Designing a minibinder for ribosomal protein S10

The target is ribosomal protein S10 from Hamiltosporidium.

Target sequence: MRVPTDNKIIIKNHLLKKGCLVVEDNIRAIHPELNIPNFHVMQMMRSFVSKGYVSKVFVWRHGYYFLKVEGAAELKKEMAYEEQDVPVPHGGEKQEQIRARGQ

Starting binder sequence: NNEEEETEEEREEKKQAIKIFMQIFELFEDEKEREVAEKKLEKMSRDELRDLVKKVFEPDSKEERVKALKEELEKIQ

A model of the two together, with the target as the first chain:
Amino acid sequence: MRVPTDNKIIIKNHLLKKGCLVVEDNIRAIHPELNIPNFHVMQMMRSFVSKGYVSKVFVWRHGYYFLKVEGAAELKKEMAYEEQDVPVPHGGEKQEQIRARGQ
Amino acid sequence: NNEEEETEEEREEKKQAIKIFMQIFELFEDEKEREVAEKKLEKMSRDELRDLVKKVFEPDSKEERVKALKEELEKIQ
């Protein structure tokens, strides 16, 4: 199951604020601070390690994740984009007018 | 059945735990203060290190985390 967008935002915000994240190696538990399923947290952290955003120390059945400088910069950009709720005008030329009227 | 067998796993666990604190200590610009802290950590047992990690990860900011760690290490002398 994919990580819900709201949970992604919560996890990213936690990392940016605290600079680290701790999660028990127990996929069925709920994270006690974030109140999110651990498997969502662990999935995000696995992705962030792969992207080089965080470093991991695993000890005592817990993953300790530390936000790197590169990761902080990237997450700040992602969070700013998500908060602005701005249409993405990238791709240069808009040949189409307003077509997405479906509400 | 001997402490030596557990020592290998425990030694690795302590090594990883000390890495956690050294990352927090990157805010320590004084090399002597860092050295003292590292020596205090090396004297701690595995269980003491685990409890310390829990304490320093309770604060909601890295500044509070550094403060908490320094306060705990001063108790050890």

All structures here, and every gain, loss or lack of change, are computed estimates rather than measurements.

1. What does Q23L do in the binder's first helix? Predicted affinity rises, and this mutant becomes the incumbent. Gln23 rests against the target's Phe66; leucine keeps that contact and also reaches the target's Ser55. A nonpolar side chain probably suits the aromatic ring better than an amide does.

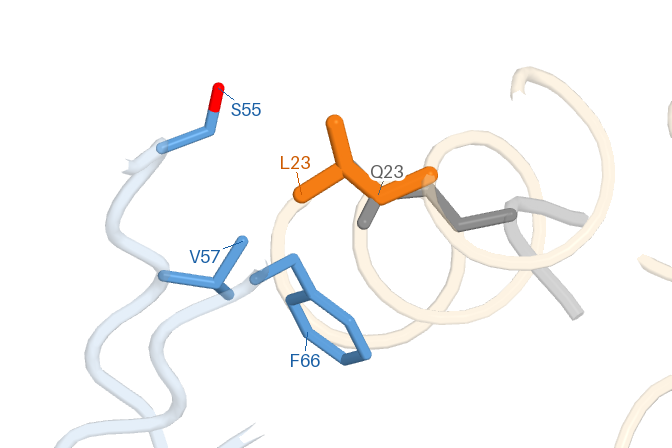
Q23L is shown near the target's Ser55, Val57 and Phe66, with the old side chain gray, the new one orange and target residues blue. In every panel, a dashed line is a polar contact in that particular model; the text counts only contacts that most of the models share.

2. How does the binder respond to E13A in helix 1 with D60N in a loop? Predicted affinity falls sharply, so neither is kept. In the incumbent, Glu13 lies against the target's Val59, while Asp60 only grazes its Lys17 and Lys18. The mutant has no reliable bound arrangement. Lost packing or the removal of negative charge near those lysines could be responsible.

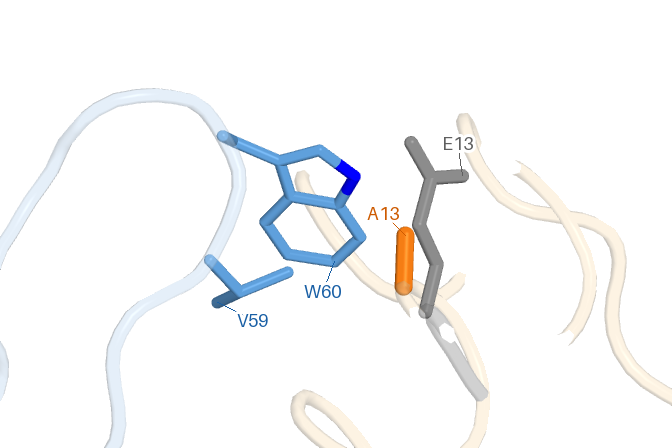
E13A is shown with the target's Val59 and Trp60.

3. What about A17I in helix 1 with F57D in helix 3? The pair is predicted to be severely damaging and is dropped. Ala17 sits against the target's Trp60, and Phe57 covers its Cys20, Val22, Tyr64 and Phe66. The mutant cannot be placed with confidence. Isoleucine may crowd the tryptophan, or aspartate may bring charge onto a largely nonpolar patch.

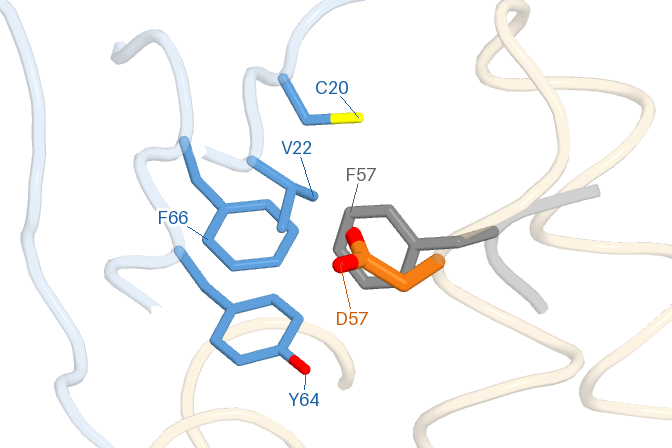
F57D is shown by the target's Cys20, Val22, Tyr64 and Phe66, with the mutant laid onto the incumbent's pose.

4. How do R50I and F57Q, both in helix 3, fare? They are expected to reduce affinity greatly, and the incumbent stays. The binder's Arg50 normally leans on the target's Trp60, so this mutant alters that contact and the patch under Phe57 at once. Its placement is uncertain, and the blame cannot be divided.

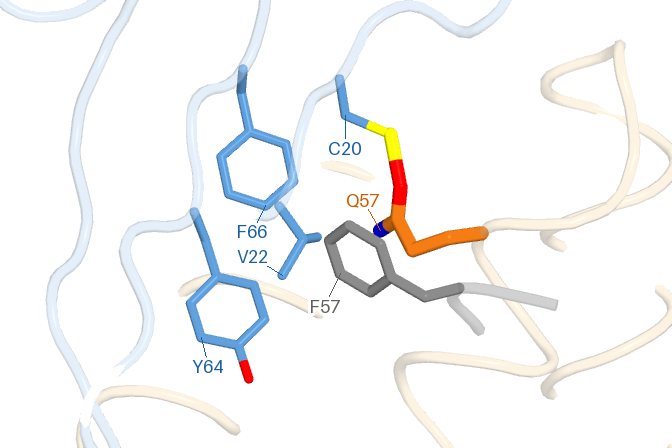
F57Q is shown with the target's Cys20, Val22, Tyr64 and Phe66.

5. What happens when F57N joins K62V in helix 4? The pair is predicted to be tolerated, without displacing the incumbent. Asn57 gives up phenylalanine's packing but hydrogen-bonds through its backbone to the target's Lys18. Val62 only brushes the target's Lys17, Lys18 and Gly19, whereas Lys62 rested on Gly19. The binder's Arg65 gains contact with the target's Cys20, perhaps compensating. A polar residue at 57 is therefore not always costly.

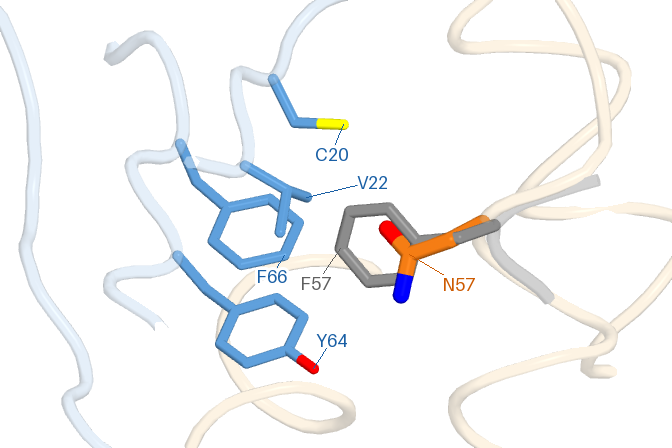
F57N is shown with the target's Cys20, Val22, Tyr64 and Phe66.

6. What comes of the loop substitutions L27Q and P59L? They are expected to enhance affinity, and both enter the incumbent. Their own contacts do not explain why: binder position 27 has no lasting contact either way, and position 59 still only skims the target's Lys18. The binder's Arg65 does lose a close approach of like charges with Lys18, which may ease repulsion.

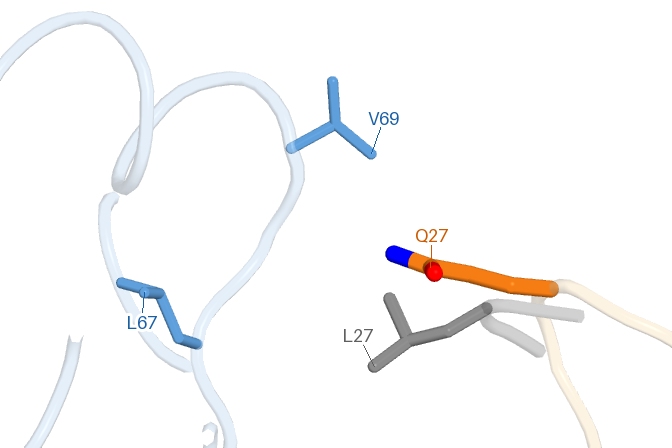
L27Q is shown with the target's Leu67 and Val69.

7. What is the effect of Q16K in helix 1 with F57M? Predicted affinity rises substantially, and both are carried forward. Gln16 touched the target's Val59; the longer Lys16 also lies along its Val57 and hydrogen-bonds to the backbone of its Phe58. Met57 keeps phenylalanine's four packing partners and the backbone bond to the target's Lys18. The new contacts point toward Lys16, though flexible methionine may also fit better, and neither substitution is tested alone.

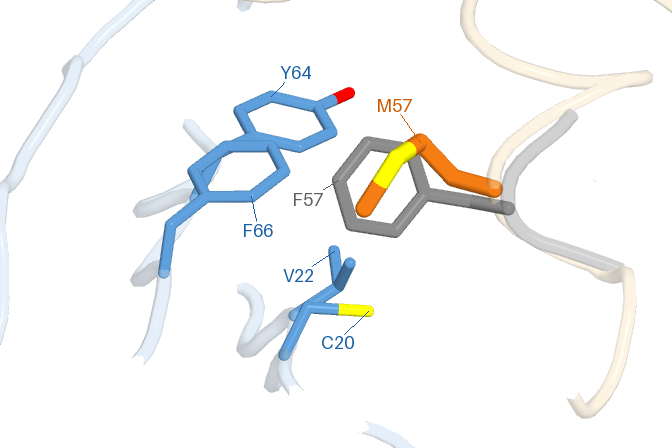
F57M is shown with the target's Cys20, Val22, Tyr64 and Phe66.

8. Does R50K alone make a difference? Predicted affinity holds steady, and Arg50 is retained. Both long, positive side chains lie against the target's Trp60, so arginine's particular head group seems unnecessary. The binder's Asp60 comes near the target's like-charged Glu33 at no evident net cost.

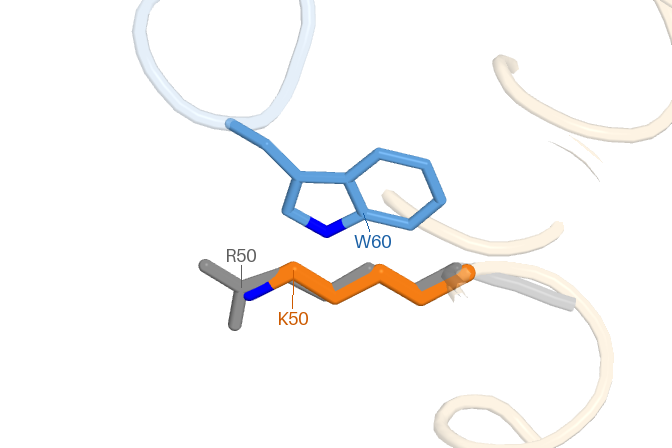
R50K is shown with the target's Trp60.

9. How does the loop substitution T7S combine with I24A in helix 1? The mutant is predicted to be damaging and is set aside. Binder position 7 makes no stable contact as either residue. Ile24, however, presses on the target's Phe66, which alanine can hardly reach, making lost nonpolar contact the likelier cause.

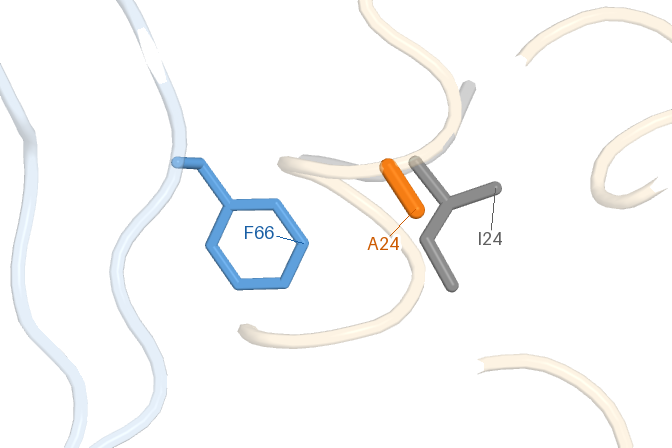
I24A is shown with the target's Phe66.

10. And if I24A is paired with R50K? Predicted affinity falls, leaving the incumbent in place. Lys50 maintains contact with the target's Trp60, while Ala24 again falls short of its Phe66. Since R50K alone is neutral, the loss most plausibly comes from shortening the binder's Ile24.

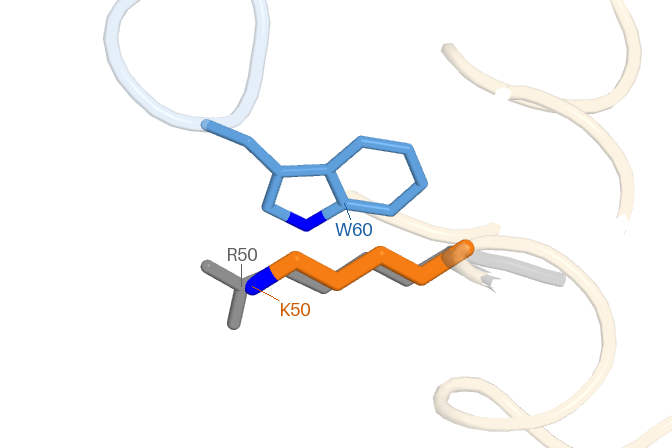
R50K is shown with the target's Trp60.

11. What follows from Q27R with R50Q? Both together are predicted to be tolerated, but are not adopted. Arg27 loses glutamine's faint touch on the target's Val69, Gln50 still meets its Trp60, and the binder's Arg65 picks up the target's Cys20. Position 50 apparently can do without a positive charge, at least in this pairing.

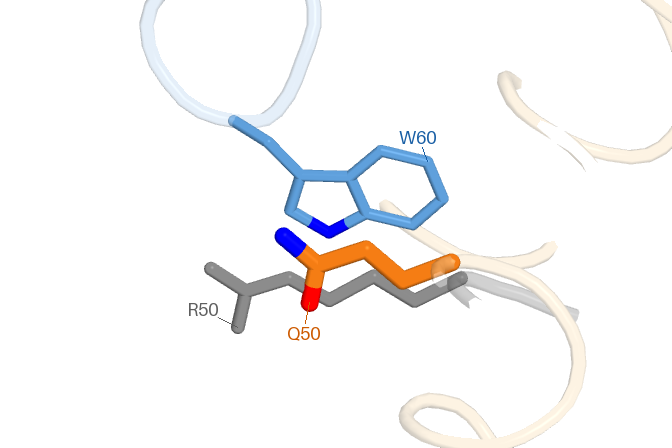
R50Q is shown with the target's Trp60.

12. Does E29G, in a binder loop, matter? Affinity is expected to stay about level, so Glu29 remains. Neither residue makes lasting contact with the target, which may be why removing the side chain counts for so little.

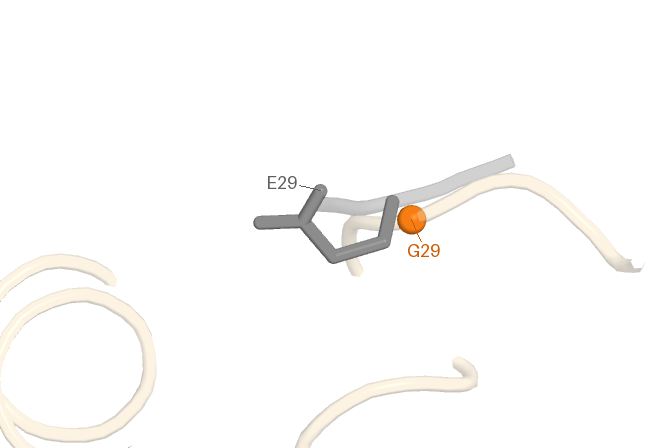
E29G is shown with no target residue close enough to draw.

13. What does E58A do in helix 3? It is predicted to be tolerated, and the incumbent stands. Glutamate and alanine alike scarcely meet the target's Lys18, suggesting that the opposite charges contribute little. The binder's Arg46 settles against the target's Trp60 without a clear benefit.

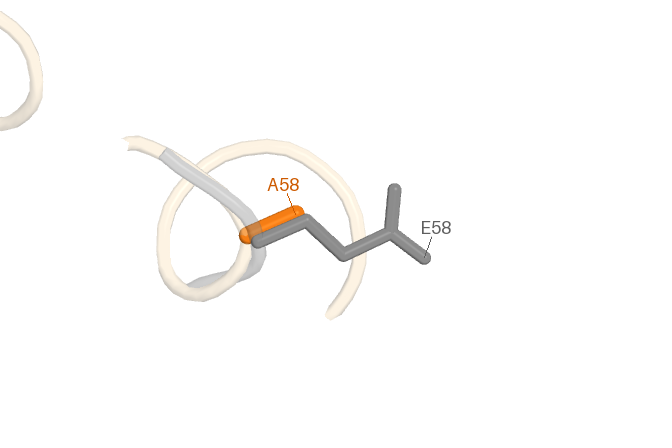
E58A is shown with no target residue close enough to draw.

14. How does A17M fare with R65V in helix 4? Predicted affinity falls steeply, and both are discarded. The incumbent's Ala17 adjoins the target's Trp60, and its Arg65 hydrogen-bonds to the backbone of the target's Lys18. No dependable binding mode emerges for the mutant. Valine's side chain cannot make that bond, and methionine may be too bulky, but the effects are not separated.

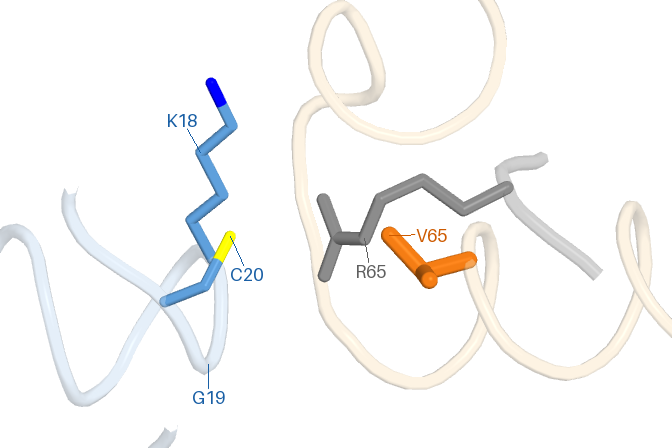
R65V is shown with the target's Lys18, Gly19 and Cys20.

15. What do K16Y and M57F do together? They are expected to reduce affinity markedly and are not kept. Tyr16 still covers the target's Val57 and Val59 but loses the hydrogen bond to its Phe58 backbone. Phe57 retains methionine's packing partners but here lacks the backbone bond to the target's Lys18. With packing preserved, the missing bonds are a plausible cause.

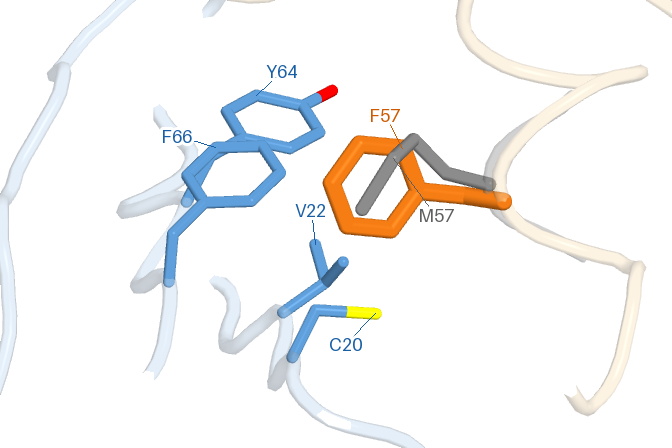
M57F is shown with the target's Cys20, Val22, Tyr64 and Phe66.

16. What results from R46L in helix 3 with R65Q? The pair is predicted to be damaging, so both arginines stay. Binder position 46 only grazes the target's Trp60 either way. Gln65 loses the bond to the target's Lys18 backbone and merely brushes Lys18 and Cys20, perhaps because it is too short. The binder's Glu13 also loses contact with Trp60.

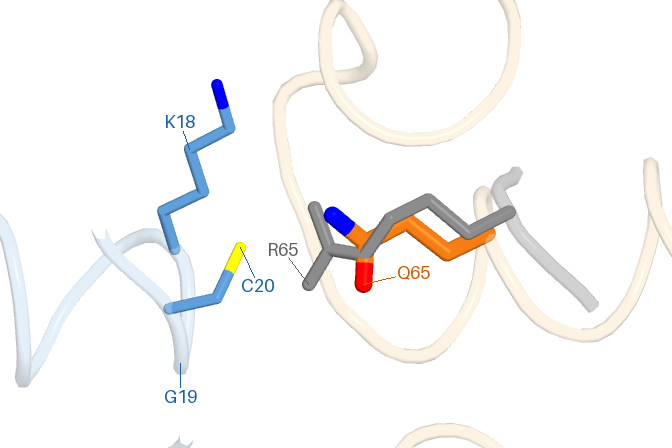
R65Q is shown with the target's Lys18, Gly19 and Cys20.

17. What about Q27H with R50K? Predicted affinity is essentially unchanged, and neither is adopted. His27, like glutamine, only skims the target's Val69, and Lys50 preserves the contact with its Trp60.

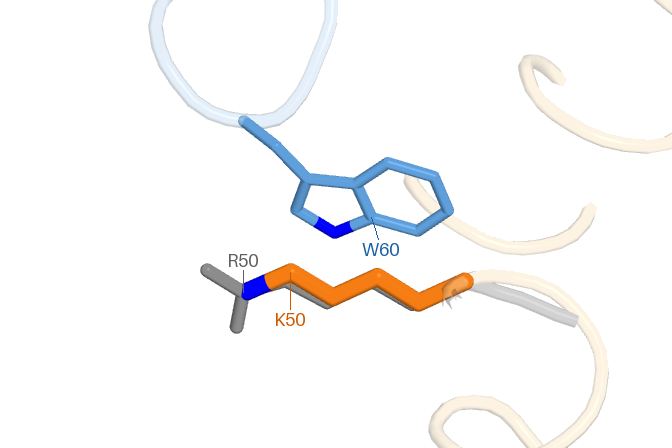
R50K is shown with the target's Trp60.

The best design overall is mutant 7, which carries Q16K, Q23L, L27Q, F57M and P59L. Its interface is modelled with confidence, and its predicted affinity is far above that of the starting binder.

Final binder sequence: NNEEEETEEEREEKKKAIKIFMLIFEQFEDEKEREVAEKKLEKMSRDELRDLVKKVMELDSKEERVKALKEELEKIQ

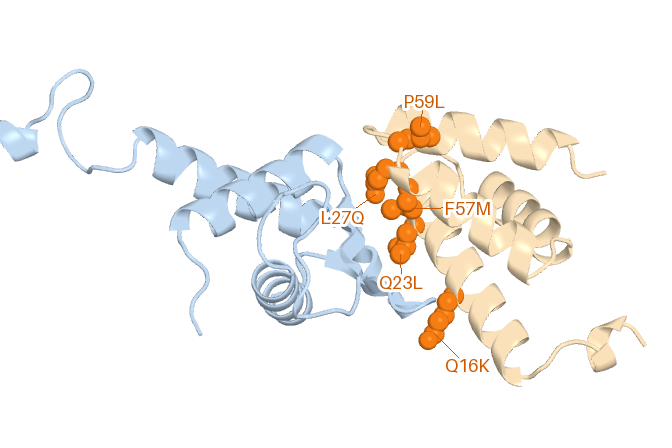
The final complex is shown with the target pale blue, the binder pale orange and side chains that differ from the start as orange spheres.

The predictions favor nonpolar cover for the target's strands. Binder residues Ile20, Leu23 and Ile24 surround the target's Phe66, while Met57 spans its Cys20, Val22, Tyr64 and Phe66. The target's Trp60 is met by the binder's Glu13, Ala17, Val53 and a long side chain at 50, where arginine, lysine and glutamine all serve. The predictions also favor long hydrogen-bond donors that reach the target's backbone: Lys16 to Phe58, and Arg65 to Lys18.

They argue against shortening the binder's Ile24. Enlarging Ala17, replacing Arg65 or putting tyrosine at 16 also looks risky, as do E13A, D60N, R50I, F57D and F57Q, although each is seen only alongside another substitution. Binder positions 27, 29 and 58 make little or no contact and appear to allow more freedom.